The target is an ankyrin repeat domain-containing protein: MTDSDLTGLRERAANGDSDAIDELVELAGERGDLAELRRLSDGGSATATDQLIELAGELGDMAELRRLSDDGNATATDQLIELATEKGDLGELRRLADGGNVTAAEQLAELAE

The starting antibody Fv, with its heavy chain (HC) and light chain (LC) each numbered sequentially: VH: QVQLQESGPGLVKPSETLSLTCTVSGFSVNNRVWHWVRQAPGKGLEWLGVIGLDDFTKYNTPFTSRLTISVDTSKNQFSLKLSSVTAADTAVYYCARSNFRSMDHWGQGTLVTVSS VL: EIVLTQSPDFQSVTPKEKVTITCRASQSVDNYLHWYQQKPDQSPKLLIKHVSKLHSGIPSRFSGSGSGTDFTLTINSLEAEDAATYYCQQSRTMPVTFGQGTKLEIK

In silico complex, binder last:
Amino acid sequence: MTDSDLTGLRERAANGDSDAIDELVELAGERGDLAELRRLSDGGSATATDQLIELAGELGDMAELRRLSDDGNATATDQLIELATEKGDLGELRRLADGGNVTAAEQLAELAE
Amino acid sequence: QVQLQESGPGLVKPSETLSLTCTVSGFSVNNRVWHWVRQAPGKGLEWLGVIGLDDFTKYNTPFTSRLTISVDTSKNQFSLKLSSVTAADTAVYYCARSNFRSMDHWGQGTLVTVSS
Amino acid sequence: EIVLTQSPDFQSVTPKEKVTITCRASQSVDNYLHWYQQKPDQSPKLLIKHVSKLHSGIPSRFSGSGSGTDFTLTINSLEAEDAATYYCQQSRTMPVTFGQGTKLEIK
């Protein structure tokens, strides 16, 4: 991928070209570029948001999942609970449970046993 | 181009610690999740564990008390230590990169023999 | 732990024939099912990711299908170089698990 090719791709993505956005997402994913995925996600790309959540979950990036969860993303919340449970992060589960999340409360009760 | 290469002693005595290093080139060790997989002679693939960001690790259940996986970001390497080895730990050990939950790059593998 | 059971364990095949290998998961793995090829004395090589996505550089005679618990690797018009052991692998649920392997030999 040349710099000229990438520039053209980014221009098309900025104009809402879904194929260009998907290609940028794939490139960012292959390179592990969370910052690029975040930029595309902040720009409104649902595809970038989905990839950002999946990559963050695979990497164990609690901070990224928390940010998306705090913004109201239900999938990110589910991933955050799963990751917190796998890590034994009682603090994160407790925070979510205190906010009303029933699944987090159930996981917290099981781990505290 | 991403390349992984395992290194370490090929012979380890019973009850000692097996120690291996995977050197990653062409890609930052911080940008993916890294696995160790082994294969006993004539047998199938056995997943050992994975390491991600901030020392997030997960180990296969039989190894939780003996296995440590770690990352050295300054050398772009990740490592495996398996304590209290027996002959059952004789295998070819592979390191691998995960890319969206599939293992798209593998090292060449290194045979470790556990023998007196 | 999710157990992956491949079938068959071993198959002797003639070049140019169609070969089908199955992988059955003990519980749903969604689309987190991948296939690897391992030739003698070599590392595993990713063939197909996420059930049906052909990995870069893999010949189009390889394909994958299935969902949930039942998955299939297909080799259309087998070539001699396809003699290898094939593994399925799931990454939906930790621990990561592999099938027991399917060995293909050329008659």

Every structure and every change in binding described here is a prediction, not a measurement.

## HC 31 and 98

HC N31 grazes target R31, G32 and L59, while HC S98 hydrogen-bonds to target E58. What happens with HC N31->P and HC S98->Y together?

The variant greatly underperforms the starting design in silico, and no reliable complex emerges. Proline may distort CDR-H1, or tyrosine may not fit where serine sits; the pair cannot tell us which.

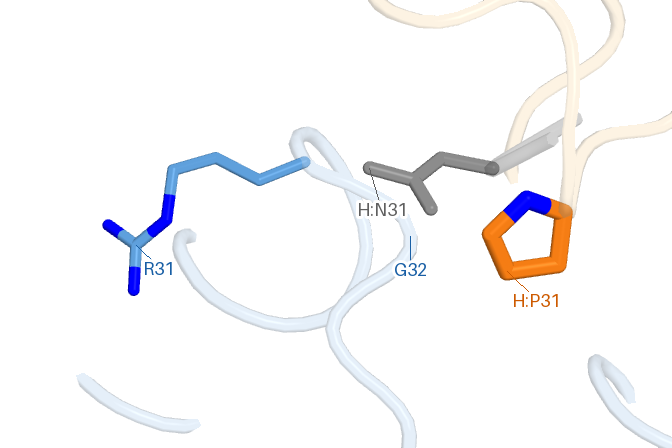
HC N31->P near target R31 and G32, with the old side chain gray, the new one orange and target residues blue. The close-ups each come from a single predicted structure, whose polar contacts are dashed; a bond that most other predictions lack is treated as absent in the text.

## HC 33

HC V33, in CDR-H1, rests against target E58 and L59. How does HC V33->Y fare?

It is computed to be strongly unfavorable, leaving the antibody's placement uncertain. A space that suits valine probably cannot hold an aromatic ring.

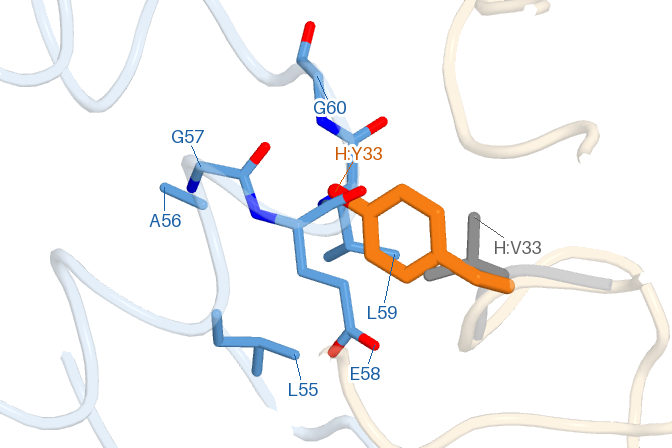
HC V33->Y laid onto the earlier pose, beside target L55, E58, L59 and G60.

## HC 58

HC K58, in CDR-H2, only just reaches target E86. What comes of HC K58->R, which keeps the charge?

This variant outperforms the start by a wide margin in silico and becomes the running best. Arginine lies against target E86 and forms a salt bridge with it. Its longer reach and broad guanidinium group likely engage the carboxylate where lysine falls short.

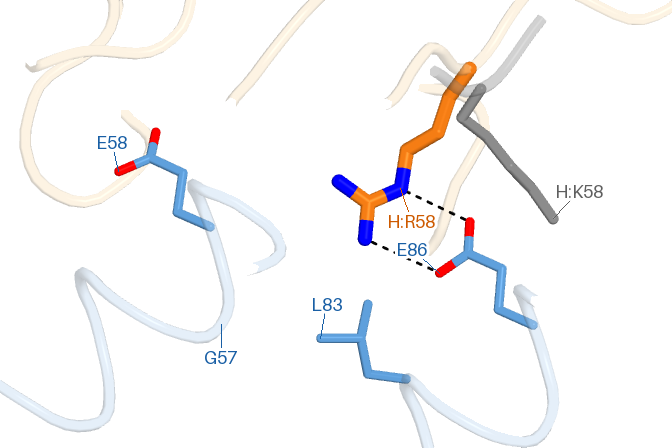
HC K58->R with target G57, E58, L83 and E86.

## HC 31 and 98 again

HC N31 brushes target G32 and L59, and HC S98 holds its hydrogen bond to target E58. What about HC N31->Q with HC S98->R?

The pair is computed to be highly unfavorable, with no dependable binding geometry. Although arginine complements glutamate in charge, it may be too bulky here. The glutamine could also contribute.

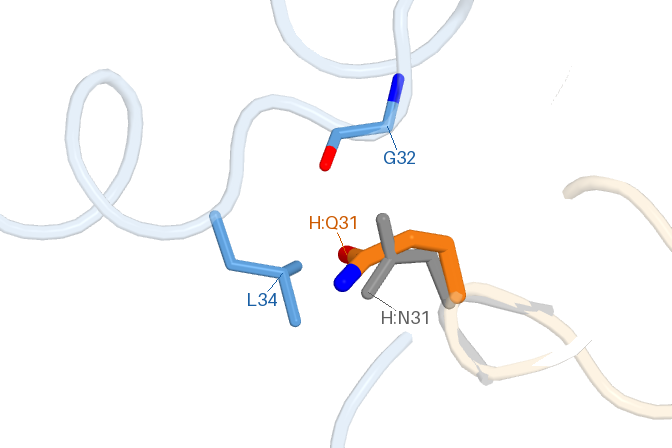
HC N31->Q laid onto the earlier pose, near target G32 and L34.

## HC 33 and LC 53

HC V33 sits against target E58 and L59, and LC K53 forms a salt bridge with target E26. Where do HC V33->H and LC K53->Y lead?

In silico, the variant falls far below the running best and cannot be placed reliably. Another ring at HC 33 may crowd the target, though giving up the salt bridge could matter too.

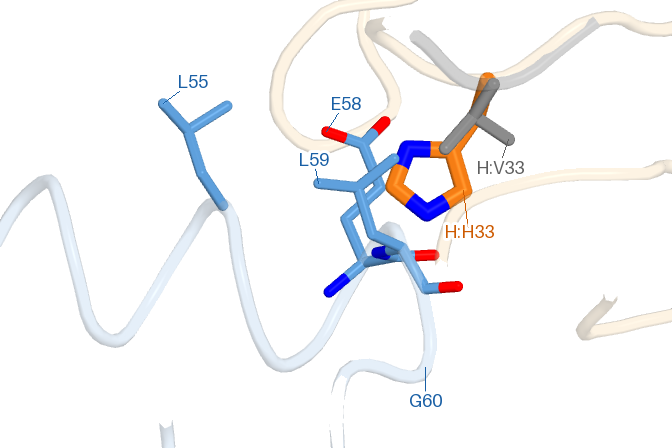
HC V33->H laid onto the earlier pose, beside target L55, E58, L59 and G60.

## HC 32

HC R32 hydrogen-bonds to the backbone of target G29. What would you expect from HC R32->S?

The substitution is computed to be favorable and joins HC R58 in the running best. Serine merely skims target L59, but other contacts shift. HC R97 now hydrogen-bonds to the backbone of target R31, and HC N99 to that of target G29 and E30. Packing is lost between HC F27 and target R31, and between LC Y32 and target E54. Removing the long arginine may let CDR-H3 settle against the target.

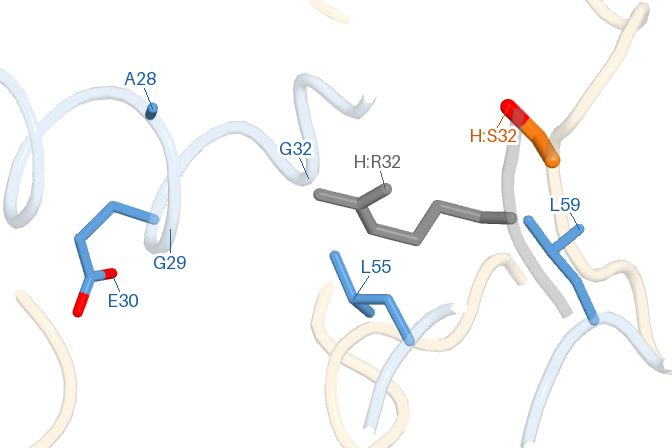
HC R32->S with target G29, E30, G32 and L59.

## LC 96

LC V96, in CDR-L3, has no lasting contact with the target. Does LC V96->S matter?

The computed outcome is essentially unchanged, so valine stays. Serine does not engage the target either, which probably explains the tie.

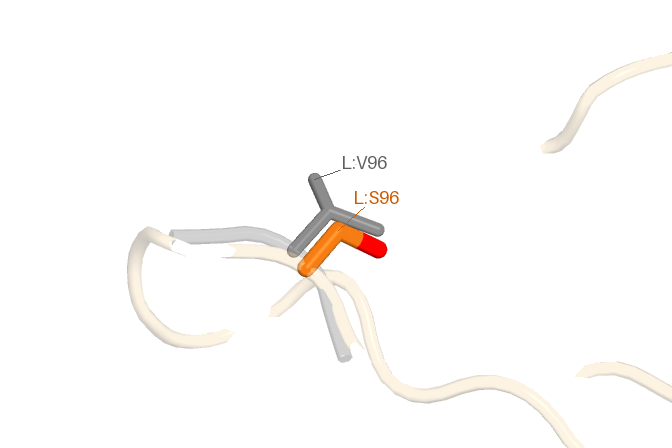
LC V96->S, with no target residue close enough to draw.

## HC 102

HC S102, in CDR-H3, makes no consistent target contact. What does HC S102->A do?

It performs about level with the running best in silico and is not kept. Alanine also stays clear of the target, and the hydroxyl appears dispensable.

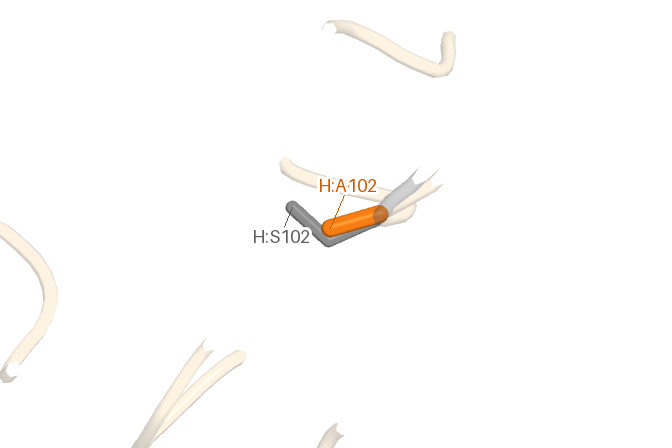
HC S102->A, with no target residue within drawing range.

## HC 100

HC F100 nestles among target G29, Q51, E54 and L55, while its backbone hydrogen-bonds to target E58. How does HC F100->L compare?

Leucine underperforms in silico. It keeps the backbone bond and most of the packing but loses target Q51, suggesting that the broad ring covers this surface better.

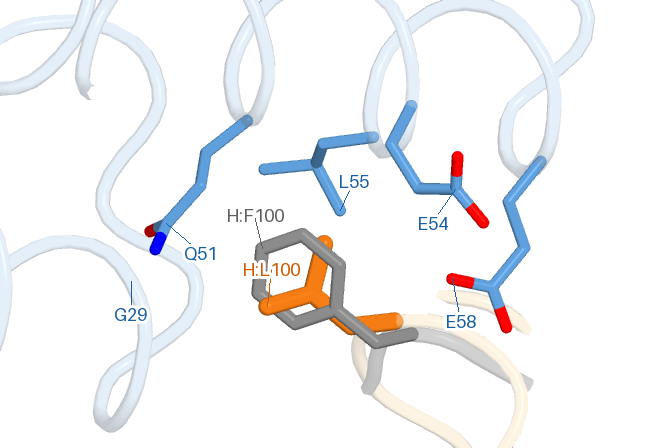
HC F100->L among target G29, Q51, E54, L55 and E58.

## HC 99

HC N99 hydrogen-bonds to the backbone of target G29 and E30. What follows from HC N99->F?

The change is computed to be unfavorable. Phenylalanine leans on target G29 without those bonds, and HC R97 loses its bond to target R31, although LC Y32 gains one to target E54. This stretch of backbone seems to prefer a polar partner.

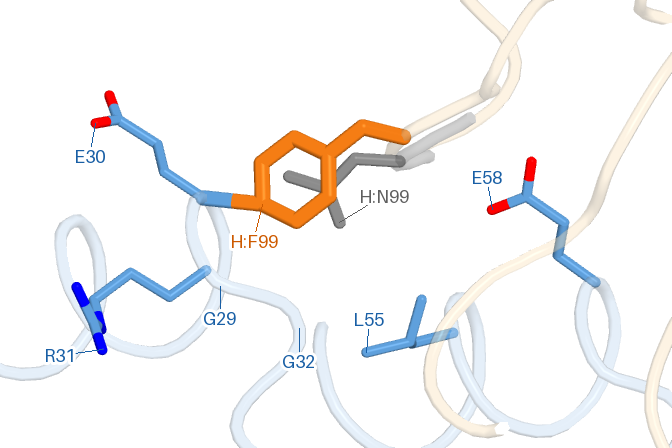
HC N99->F beside target G29, E30, R31 and G32.

## HC 56

HC F56, in CDR-H2, lies across target G60, L83, E86 and K87. What is the effect of HC F56->I?

The variant underperforms severely in silico and yields no trustworthy complex. Isoleucine is hydrophobic too, but its short, branched shape probably cannot span the patch as a flat ring does.

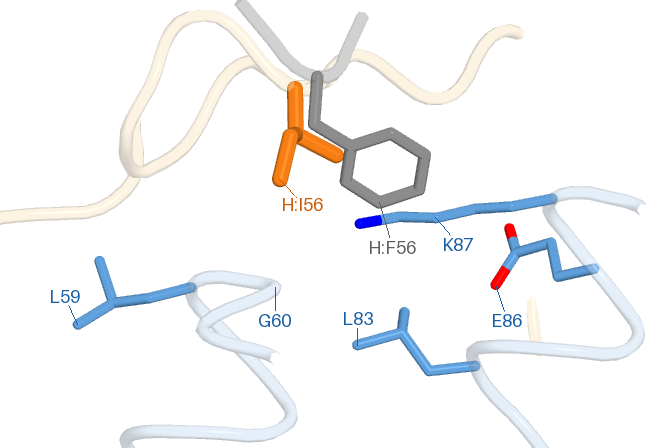
HC F56->I with target G60, L83, E86 and K87.

## HC 53 and 58

HC L53 touches target L59 and D61 and shares a backbone-to-backbone hydrogen bond with the former. HC R58 pairs with target E86 and, in the running best, bonds to the backbone of target E58. How do HC L53->D and HC R58->Y play out?

Together they are computed to be very unfavorable, and the binding mode is unresolved. Aspartate may repel target D61, and tyrosine cannot form the salt bridge. Either could be responsible.

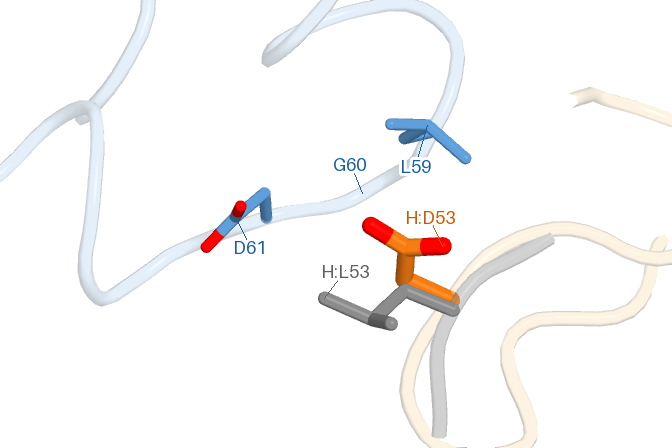
HC L53->D laid onto the earlier pose, near target L59, G60 and D61.

## HC 27 and 100

HC F27 lightly touches target R31 and G32, while HC F100 covers target G29, Q51, E54 and L55. What do HC F27->M and HC F100->M bring?

This variant underperforms the running best in silico. HC M27 makes no stable contact, and HC M100 keeps the backbone bond to target E58 but loses target G29. That fits a preference for the ring at HC 100, though the two effects are not separated.

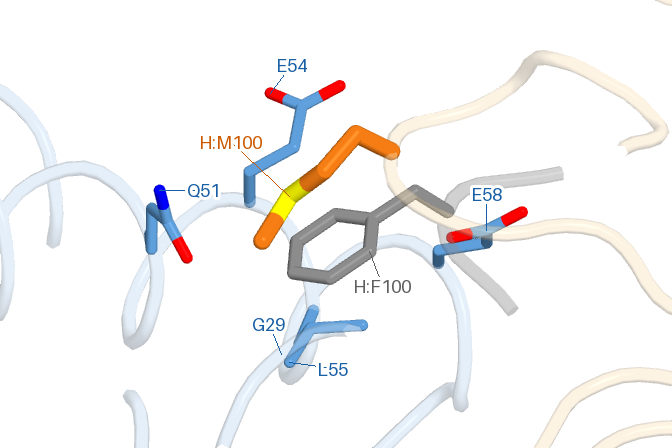
HC F100->M among target G29, Q51, E54, L55 and E58.

## HC 101

HC R101 presses against target E58 and also bonds to it through its own backbone. Where does HC R101->Y rank?

It is computed to be markedly unfavorable. The antibody adopts a different pose, with tyrosine contacting target N15 and G16 and bonding to the backbone of the former. Arginine may help hold CDR-H3 at the original, acidic site.

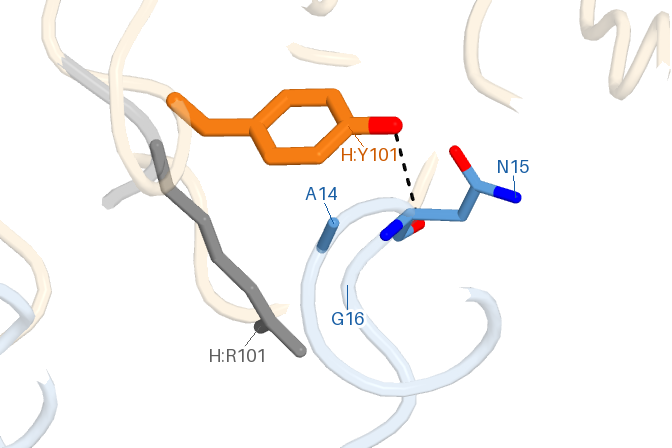
HC R101->Y near target A14, N15 and G16, with the old binder laid onto the new pose.

## HC 31

HC N31 has only glancing contact with target L34 and L59. What happens with HC N31->V alone?

The two designs are about even in silico, so asparagine remains. Valine just brushes target L59. This tolerance hints that HC 98 drove the earlier paired losses, although proline and glutamine need not behave like valine.

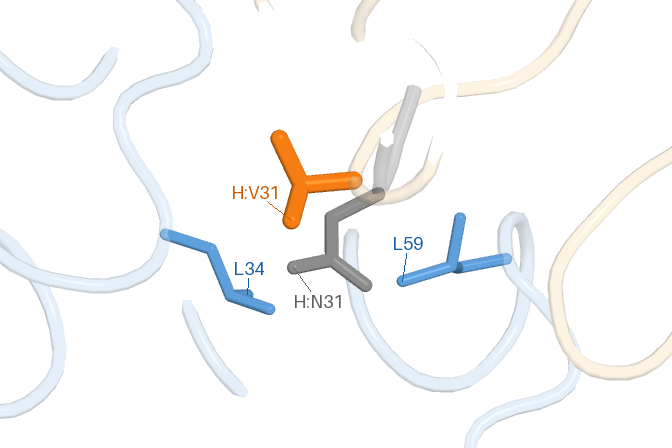
HC N31->V near target L34 and L59.

## HC 104

HC D104 makes faint contact with target E30. What does removing its charge through HC D104->N do?

The substitution is computed to be roughly neutral and is not carried forward. Asparagine has no persistent target contact, and any repulsion between the two acids is presumably small.

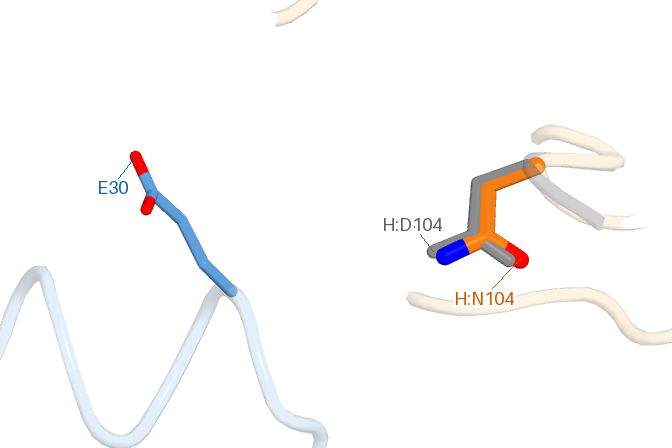
HC D104->N near target E30.

## HC 32 and 102

HC S32 skims target L59, and HC S102 has no regular partner on the target. How does HC S32->N fare with HC S102->A?

The pair outperforms the running best in silico, and both substitutions are kept. Since alanine alone made little difference, asparagine is the likelier cause, perhaps in concert with it. The contacts at both positions are unchanged and do not explain the gain.

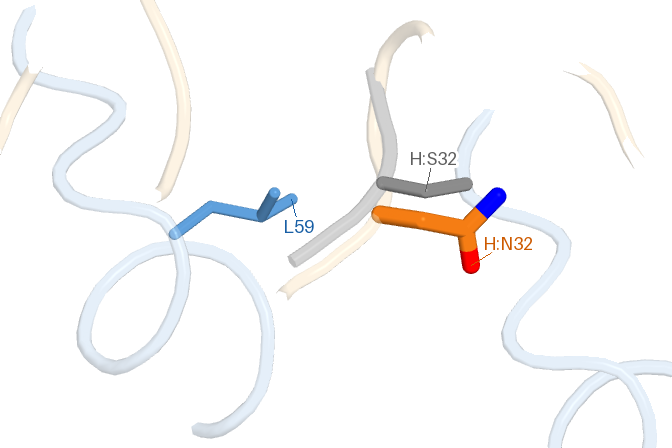
HC S32->N beside target L59.

## What the predictions favor

The best design overall carries HC R32->N, HC K58->R and HC S102->A, and far outperforms the start in silico: VH: QVQLQESGPGLVKPSETLSLTCTVSGFSVNNNVWHWVRQAPGKGLEWLGVIGLDDFTRYNTPFTSRLTISVDTSKNQFSLKLSSVTAADTAVYYCARSNFRAMDHWGQGTLVTVSS VL: EIVLTQSPDFQSVTPKEKVTITCRASQSVDNYLHWYQQKPDQSPKLLIKHVSKLHSGIPSRFSGSGSGTDFTLTINSLEAEDAATYYCQQSRTMPVTFGQGTKLEIK

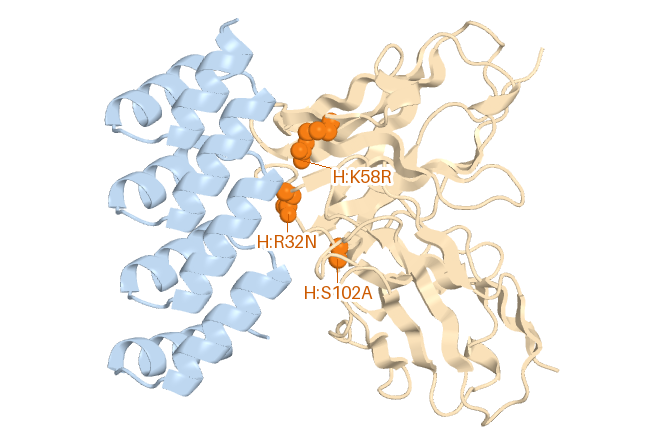
The final complex, with the target pale blue, the binder pale orange and side chains that differ from the start as orange spheres.

The heavy chain carries most of the modelled interface. Target E58 is central, taking hydrogen bonds from HC S98 and the backbones of HC F100 and HC R101. Here the predictions favor phenylalanine at HC 100, arginine at HC 101, compact valine at HC 33 and probably a small polar residue at HC 98.

On one flank, they favor an aromatic ring at HC 56 against target L83 and K87, and arginine at HC 58 for target E86, while HC L53 supplies packing and a backbone bond at target L59. On the other, polar HC R97 and HC N99 bond to the target backbone from G29 to R31, and LC K49 forms a salt bridge with target E30. A short polar residue at HC 32 appears to suit this arrangement.

The predictions argue against rings at HC 33, 99 and 101, and against trading the rings at HC 56 and 100 for aliphatic side chains. With less certainty, because those substitutions come in pairs, they also disfavor bulk at HC 98 and an acid at HC 53.